Interviewer: A phenylalanine, the second of an adjacent pair on one strand, stands out in a site rich in aromatic residues. The target is a cupin domain-containing protein from a Chloroflexota bacterium, and the starting design is a 64-residue minibinder.

Target: MSAETFMRVTNRADKPLADLVPGVRRAIFFDAAEGSAQLSFGAVEIDPGREIPVHRHRIGDRYVEEGFFVVDGEGEVRVGEQSSPIRAGSFCVMSPADGFHSIRNTGSKALKFVMCFAGTGVQMERKT

Starting binder: MRISAEEFQLPGGRLYIVQFTVFNENEDGDLIESVVTEVVFVLDDNGDLNIVVTVRPRRYPRRR

Computed backbone of the complex, before any changes:
């Protein structure tokens, strides 16, 4: 199958954000079911003082790169012992794909970002 | 992957045009195929996010 140009419109109301962990909501609103072949998109909201626990992403036994763009709020992305602040306007690509990372809200309002996986049907792998 | 974004102020919200570029590489690190996707979304003053996704495959020549 060759890739063709197309447009898909997905509104937040059609794919409401659902609890991922306490204080964190996510929706994957463009994925294989919407006709994507090579990437997927979602949105995440994190309440003040909450975090996405340490995790990474995979499809089967292949690890998948993630990028995100912060649209509102402020927080911190952490990889191992290193961290970096993030805020509205921040870009982040989390490489290498097999690296564990976490994201927390350090601000007083919801931290909101859009994200892209370099693949479809991506699974979250929590660190035990 | 590579990300770029532009922000525009609108009455009642902010418009973002975000482009995600996914690269395929061979074991030598050469770029062999890429897909470029443009995501347009509006964050309104209530914090609600409305999103439109446009997918446009791009072919990049191999590096020499």
């Amino acid at each position: 199958m060759s890739a063709e140009t197309f447009m898909r419109v997905t509104n937040r109301a059609d794919k409401p954000l659902a609890d991922l962990v306490p204080g964190v909501r996510r929706a994957i609103f463009f994925d294989a079911a919407e006709g994507s072949a090579q990437l997927s998109f979602g949105a995440v909201e994190i309440d003040p003082g909450r975090e996405i626990p340490v995790h990474r992403h995979r499809i089967g036994d292949r690890y998948v790169e993630e990028g995100f763009f912060v649209v509102d709020g402020e927080g911190e992305v952490r990889v191992g012992e290193q961290s970096s602040p993030i805020r509205a306007g921040s870009f982040c690509v989390m490489s290498p794909a097999d690296g564990f990372h976490s994201i927390r809200n350090t601000g007083s309002k919801a931290l909101k970002f859009v994200m892209c996986f370099a693949g479809t049907g991506v699974q979250m792998e929590r660190k035990t | 992957m590579r990300i770029s974004a532009e922000e525009f102020q609108l009455p009642g919200g902010r418009l973002y045009i975000v482009q995600f570029t996914v690269f395929n590489e061979n074991e030598d690190g050469d770029l062999i195929e890429s897909v470029v996707t443009e995501v347009v979304f509006v964050l309104d003053d209530n914090g609600d996010l409305n999103i439109v996704v446009t997918v446009r495959p791009r072919r990049y020549p191999r590096r020499r």

How should I read your answers?

Designer: Every structure and binding effect here is inferred by computation, and none is measured. Each step makes a substitution in the binder and compares it with the parent sequence, the best design up to that point.

Interviewer: What does M1Y do?

Designer: The predicted effect is negative, so Met1 stays. Tyrosine puts a ring in the binder's N-terminal loop, but neither version settles into a reliable pose, leaving no contacts to explain the decline.

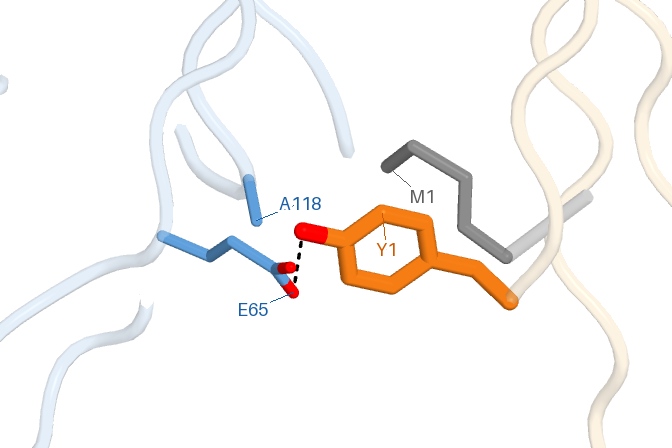
M1Y near target Glu65 and Ala118, with the old binder laid onto the new pose, the old side chain gray, the new one orange and target residues blue. The close-ups each come from a single predicted structure, whose polar contacts are dashed; the description keeps to bonds found in a majority of the models.

Interviewer: And Y16F, in the second strand?

Designer: It is predicted to be neutral. The ring loses its hydroxyl, and the binder's placement remains uncertain. Tyr16 is kept.

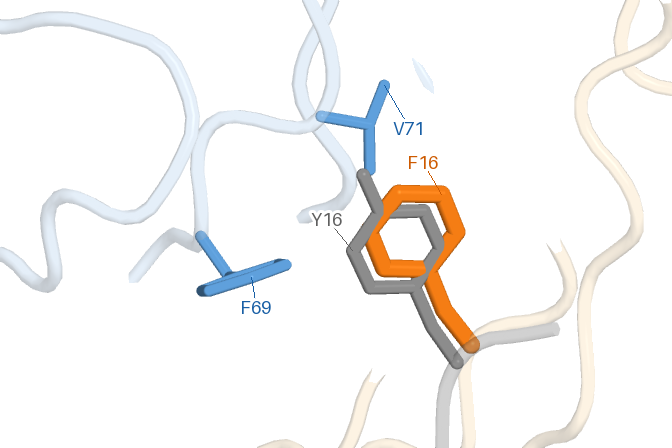
Y16F with target Phe69 and Val71.

Interviewer: What about P57Q, in the fourth strand?

Designer: The predicted effect is positive and large. The binder now adopts a credible pose, with Gln57 resting against target Phe6. Proline lacks a backbone NH and fits poorly in most strands, so removing it may let this stretch pair with the target. P57Q enters the parent sequence.

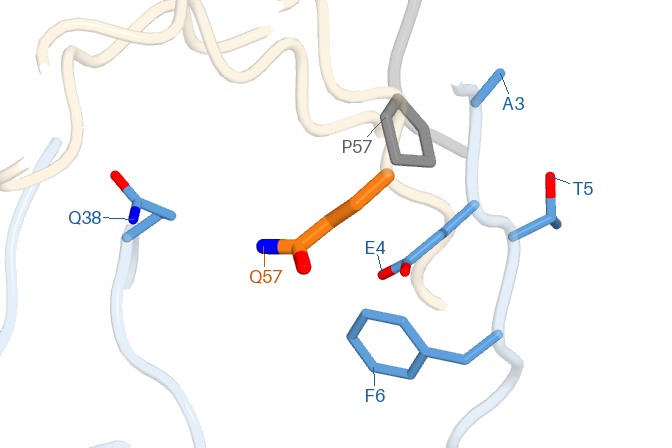
P57Q with target Ala3, Glu4, Thr5, Phe6 and Gln38.

Interviewer: How does N50D fare, in the same strand?

Designer: Its predicted effect is strongly negative. Binder Asn50 has no lasting contact with the target, and aspartate only grazes target Asn11 and Arg12. An acid near an arginine might seem helpful, but no salt bridge appears, and the contacts don't account for the loss.

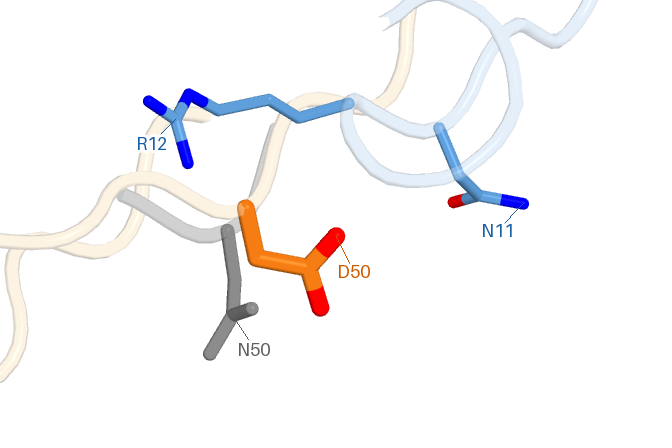
N50D with target Asn11 and Arg12.

Interviewer: What happens with A5I, in the first strand?

Designer: A large negative effect is predicted. Binder Ala5 sits against target Phe69. Isoleucine keeps that contact and reaches target Phe91, but binder Ile3 loses target Phe68. The bulkier side chain may displace its own strand, so touching more of the target locally need not improve the fit.

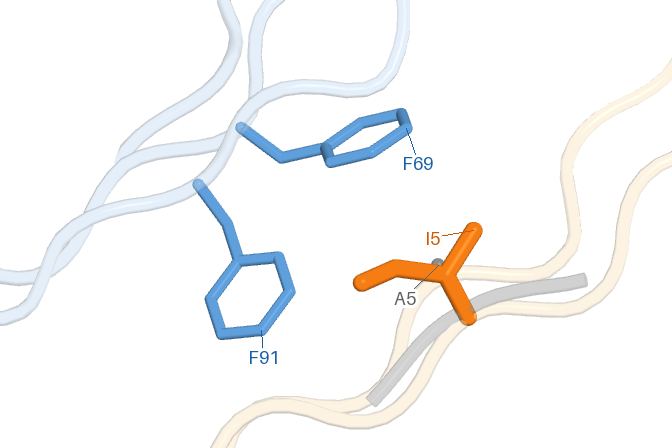
A5I with target Phe69 and Phe91.

Interviewer: And E38F, in the third strand?

Designer: Here the predicted effect is strongly positive. Binder Glu38 lies against target Val114, while phenylalanine also meets target Phe29 and Phe41. Burying a charge in such a nonpolar patch is costly, and relieving that cost probably explains the gain. It comes even though binder Thr54 and Gln57 stop packing against target Met7 and Phe6, respectively. The parent sequence now carries P57Q/E38F.

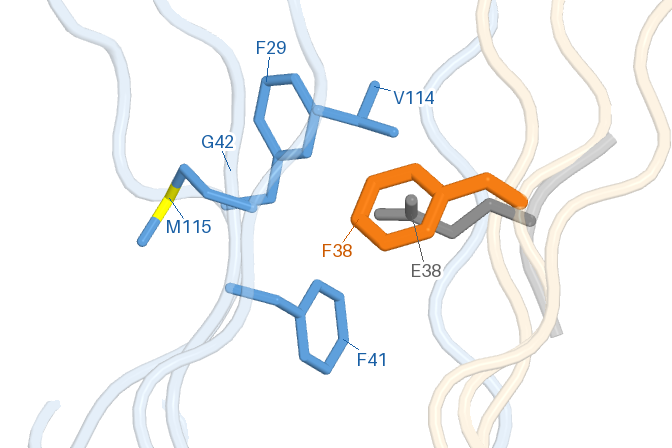
E38F with target Phe29, Phe41 and Val114.

Interviewer: What does R59I do, in the fourth strand?

Designer: The predicted effect is sharply negative. Binder Arg59 only brushes target Ser2 and Ala3, yet with isoleucine the complex has no dependable pose. Such faint contacts don't explain a change that size.

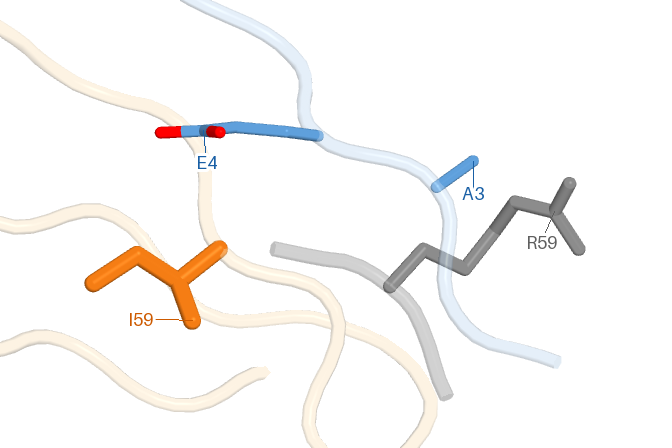
R59I near target Ala3 and Glu4, with the variant laid onto the earlier design's pose.

Interviewer: How about R14G, in the second strand?

Designer: The prediction is negative, by a wide margin. Binder Arg14 forms a salt bridge with target Asp72 and a hydrogen bond to the backbone of target Val71. Glycine does neither, and binder Val42 loses both residues too. Binder Asn24 and Glu25 gain hydrogen bonds to target Gln38, which apparently cannot make up for this polar anchor.

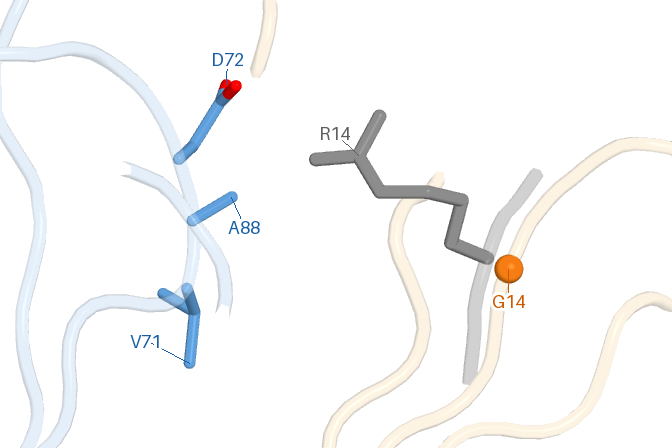
R14G with target Val71, Asp72 and Ala88.

Interviewer: And V40I, in the third strand?

Designer: No real change is predicted. Isoleucine keeps valine's contact with target Val71 and adds Val114, while binder Val42 loses target Val71. The gain and loss may cancel, and Val40 stays.

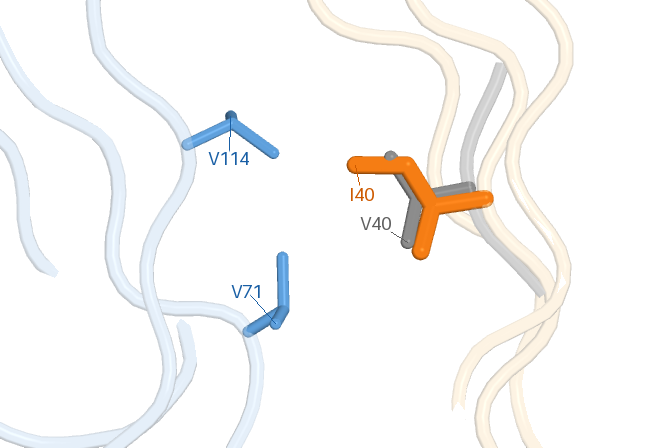
V40I with target Val71 and Val114.

Interviewer: What about R59Y?

Designer: The predicted effect is neutral. Like arginine, tyrosine skims target Ser2 and Ala3, and it also brushes Glu4. The charge therefore seems dispensable. Isoleucine's shorter, β-branched shape could be what sets it apart, though that is conjecture. Arg59 remains.

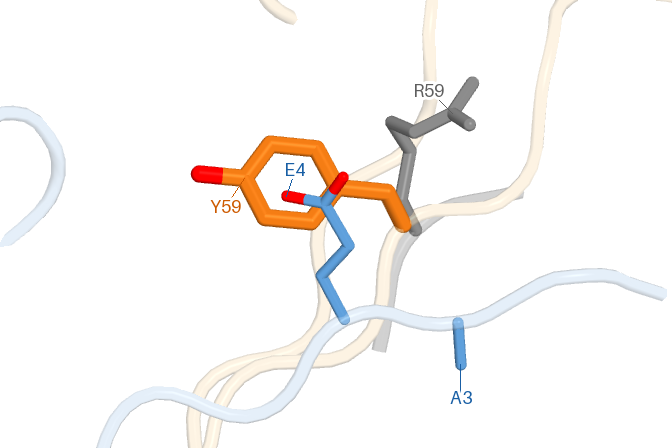
R59Y with target Ala3 and Glu4.

Interviewer: What comes of F38L?

Designer: It is predicted to be about level with the parent sequence. Leucine keeps target Val114 but gives up Phe29 and Phe41. Meanwhile, binder Ile3 gains target Phe69, binder Val18 gains target Val114, and binder Asn24 hydrogen-bonds to the backbone of target Gln38. Those adjustments may offset the missing ring.

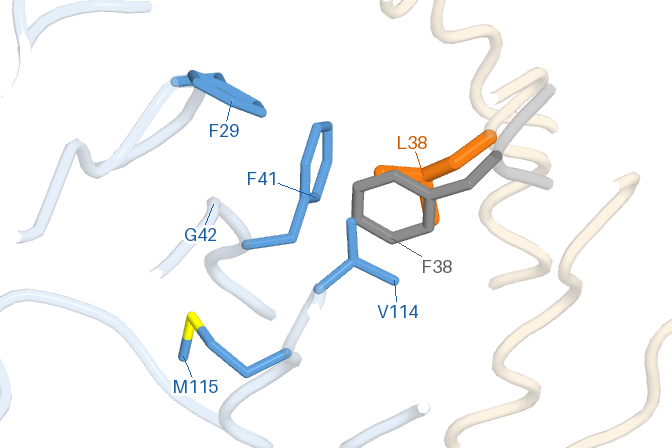
F38L with target Phe29, Phe41 and Val114.

Interviewer: And F38V?

Designer: Again the predicted effect is neutral. Valine touches only target Phe41, which binder Phe20 now reaches too, and binder Asn24 hydrogen-bonds to target Gln38. Binder Ser34 and Val55 lose target Leu39 and Phe41, respectively. With phenylalanine, leucine and valine comparable, the likely lesson is that this position needs a nonpolar side chain more than a particular size. Phe38 stays.

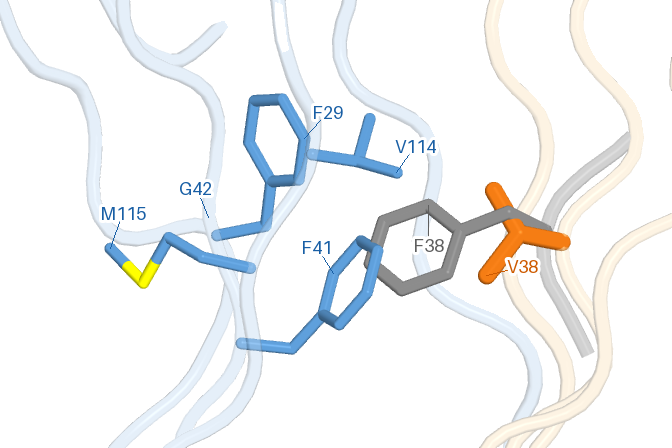
F38V with target Phe29, Phe41 and Val114.

Interviewer: How does M1N fare?

Designer: Its predicted effect is negative. In the parent sequence, Met1 nestles against target Glu65, Glu66, Gly67, Val93 and Cys116, and its backbone hydrogen-bonds to Glu65. Asparagine offers just a hydrogen bond to Glu65, and gains at binder Ile3, Asn24 and Gln57 don't compensate. Tyrosine also falls short in the starting design, so a flexible, nonpolar chain seems to suit this spot.

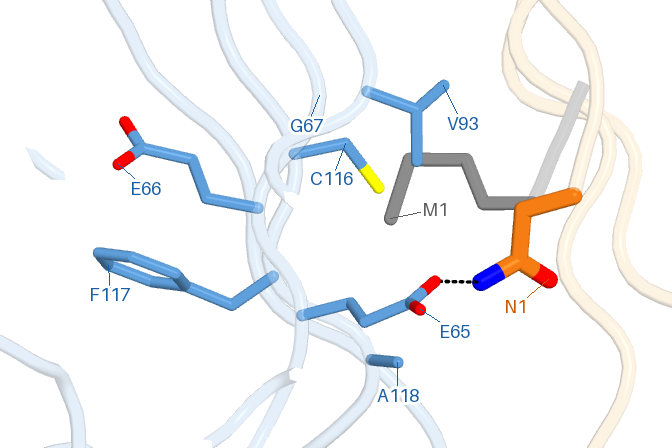
M1N with target Glu65, Glu66, Gly67, Val93 and Cys116.

Interviewer: What about E25S, in the second strand?

Designer: It makes little predicted difference. Both side chains only graze target Gln38, whose backbone gains a hydrogen bond from binder Asn24. Position 25 looks peripheral, and glutamate is retained.

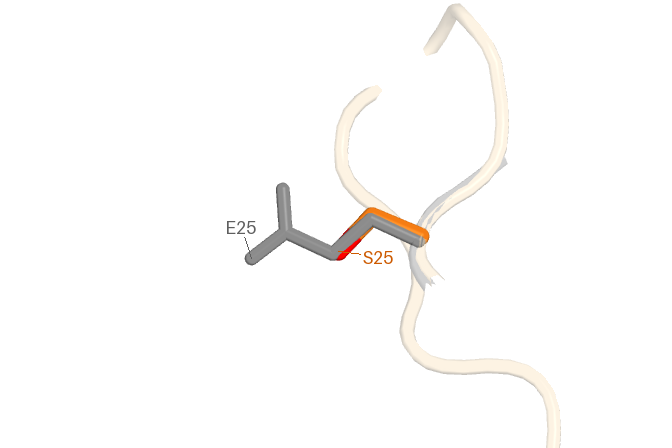
E25S, with no target residue close enough to be drawn.

Interviewer: And T54D, in the fourth strand?

Designer: Neutral is the prediction. Threonine and aspartate both pass lightly by target Met7, Arg8 and Val9, so the charge probably escapes burial. Binder Gln57 regains target Phe6 and binder Asn24 bonds to the backbone of target Gln38, without net benefit. Thr54 stays.

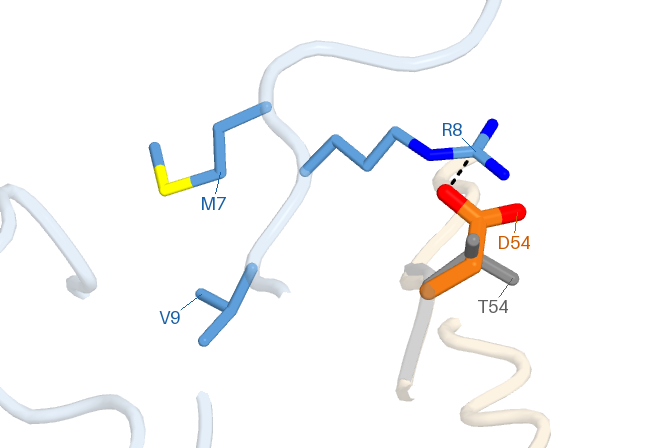
T54D with target Met7, Arg8 and Val9.

Interviewer: What does R58Y do, further along that strand?

Designer: The predicted effect is essentially nil. Binder Arg58 leans on target Ala3. Tyrosine extends that contact to Thr5, and binder Ile3 picks up target Phe69, but the added packing earns it no place in the parent sequence.

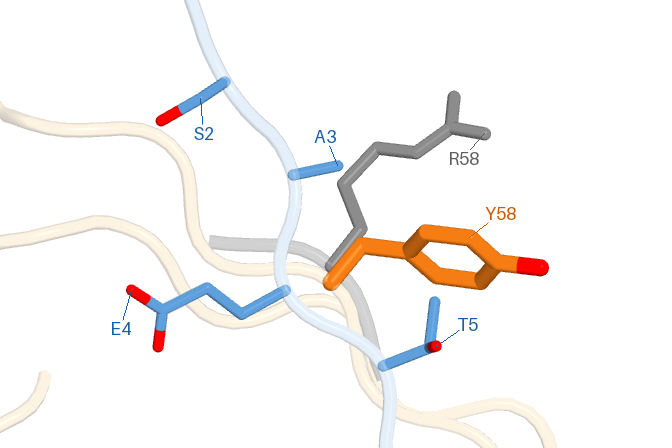
R58Y with target Ser2, Ala3, Glu4 and Thr5.

Interviewer: How about I51A, also in the fourth strand?

Designer: The predicted effect is negative and large. Binder Ile51 presses against target Phe29, whereas alanine merely brushes target Asn11 and Arg12. Binder Leu49 also loses target Val71 and Lys112, and binder Asn24 loses target Gln38, though binder Val22 gains target Leu39. Shortening the side chain probably leaves a gap and unsettles the surrounding packing.

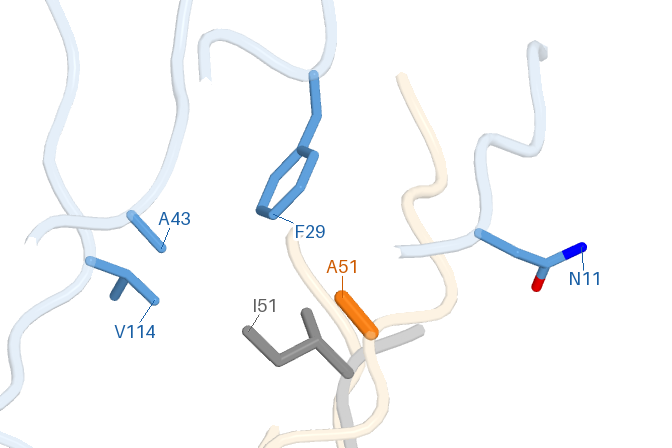
I51A with target Asn11, Phe29, Ala43 and Val114.

Interviewer: And Y60H, near the end of that strand?

Designer: It comes out neutral in the prediction. Tyrosine hardly reaches target Ser2, and histidine has no consistent contact. Binder Met1 loses target Gly67 at no evident cost. Tyr60 is kept.

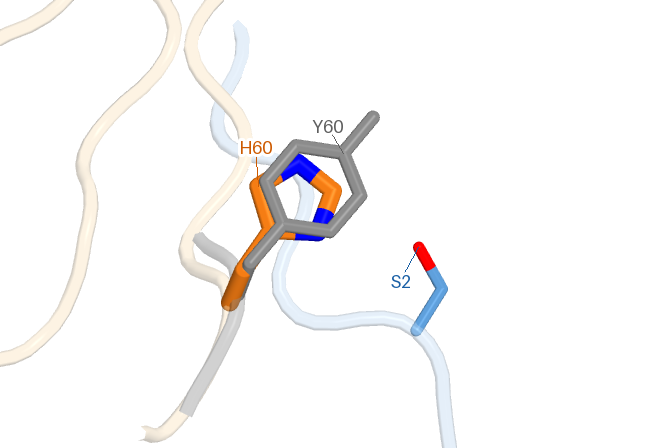
Y60H with target Ser2.

Interviewer: What happens with Q57M?

Designer: The predicted effect is neutral. In the parent sequence, Gln57 shares a backbone hydrogen bond with target Thr5. Methionine instead lies against target Gln38, where binder Asn24 trades packing for hydrogen bonds. Since either residue serves, the earlier gain probably owes more to removing proline than to glutamine's side chain. Gln57 stays.

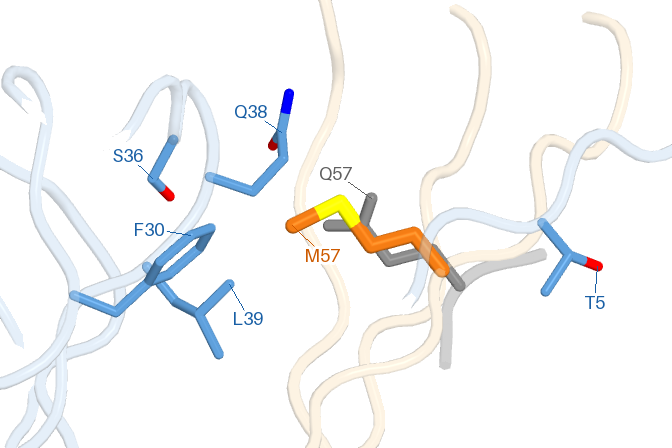
Q57M with target Thr5, Gln38 and Leu39.

Interviewer: Which design is best overall?

Designer: P57Q/E38F. Its predicted effect relative to the start is strongly positive, and its interface is modelled with confidence.

Final binder: MRISAEEFQLPGGRLYIVQFTVFNENEDGDLIESVVTFVVFVLDDNGDLNIVVTVRQRRYPRRR

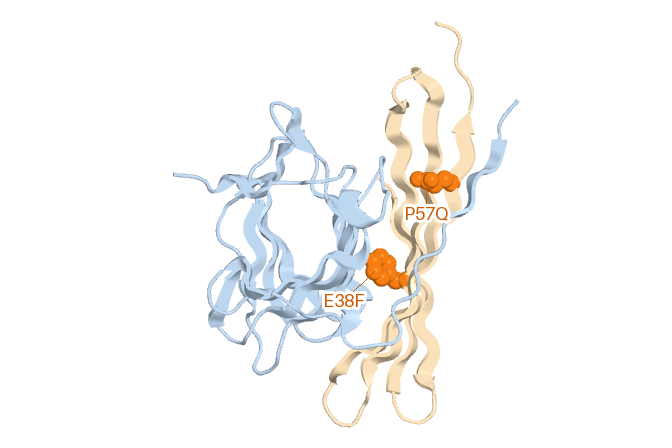
The final complex, with the target pale blue, the binder pale orange and the side chains that differ from the start as orange spheres.

Interviewer: So what does this target want from a binder?

Designer: The predictions favor strands that cover its nonpolar face. Target Phe29, Phe41 and Val114 call for a hydrophobic residue at binder position 38, whether phenylalanine, leucine or valine, and Phe29 also wants the reach of binder Ile51. Target Phe69 meets binder Ala5, Tyr16 and Val18, with small size favored at position 5. Binder Met1 suits the patch around target Val93 and Cys116. Binder Phe20 against target Phe68 and Val114, and binder Val36, Val53 and Val55 against target Phe41, extend the packing, though no substitution tests them.

Among the polar contacts, the predictions favor binder Arg14 paired with target Asp72, and a residue other than proline at binder position 57, beside the target's N-terminal strand. Binder positions 25, 54, 58 and 60 tolerate the changes tried.

They disfavor glutamate at binder position 38, proline at 57, alanine at 51, glycine at 14, isoleucine at 5, and tyrosine or asparagine at 1. Aspartate at 50 and isoleucine at 59 also carry large predicted costs, so even a position with little target contact cannot be assumed free to change.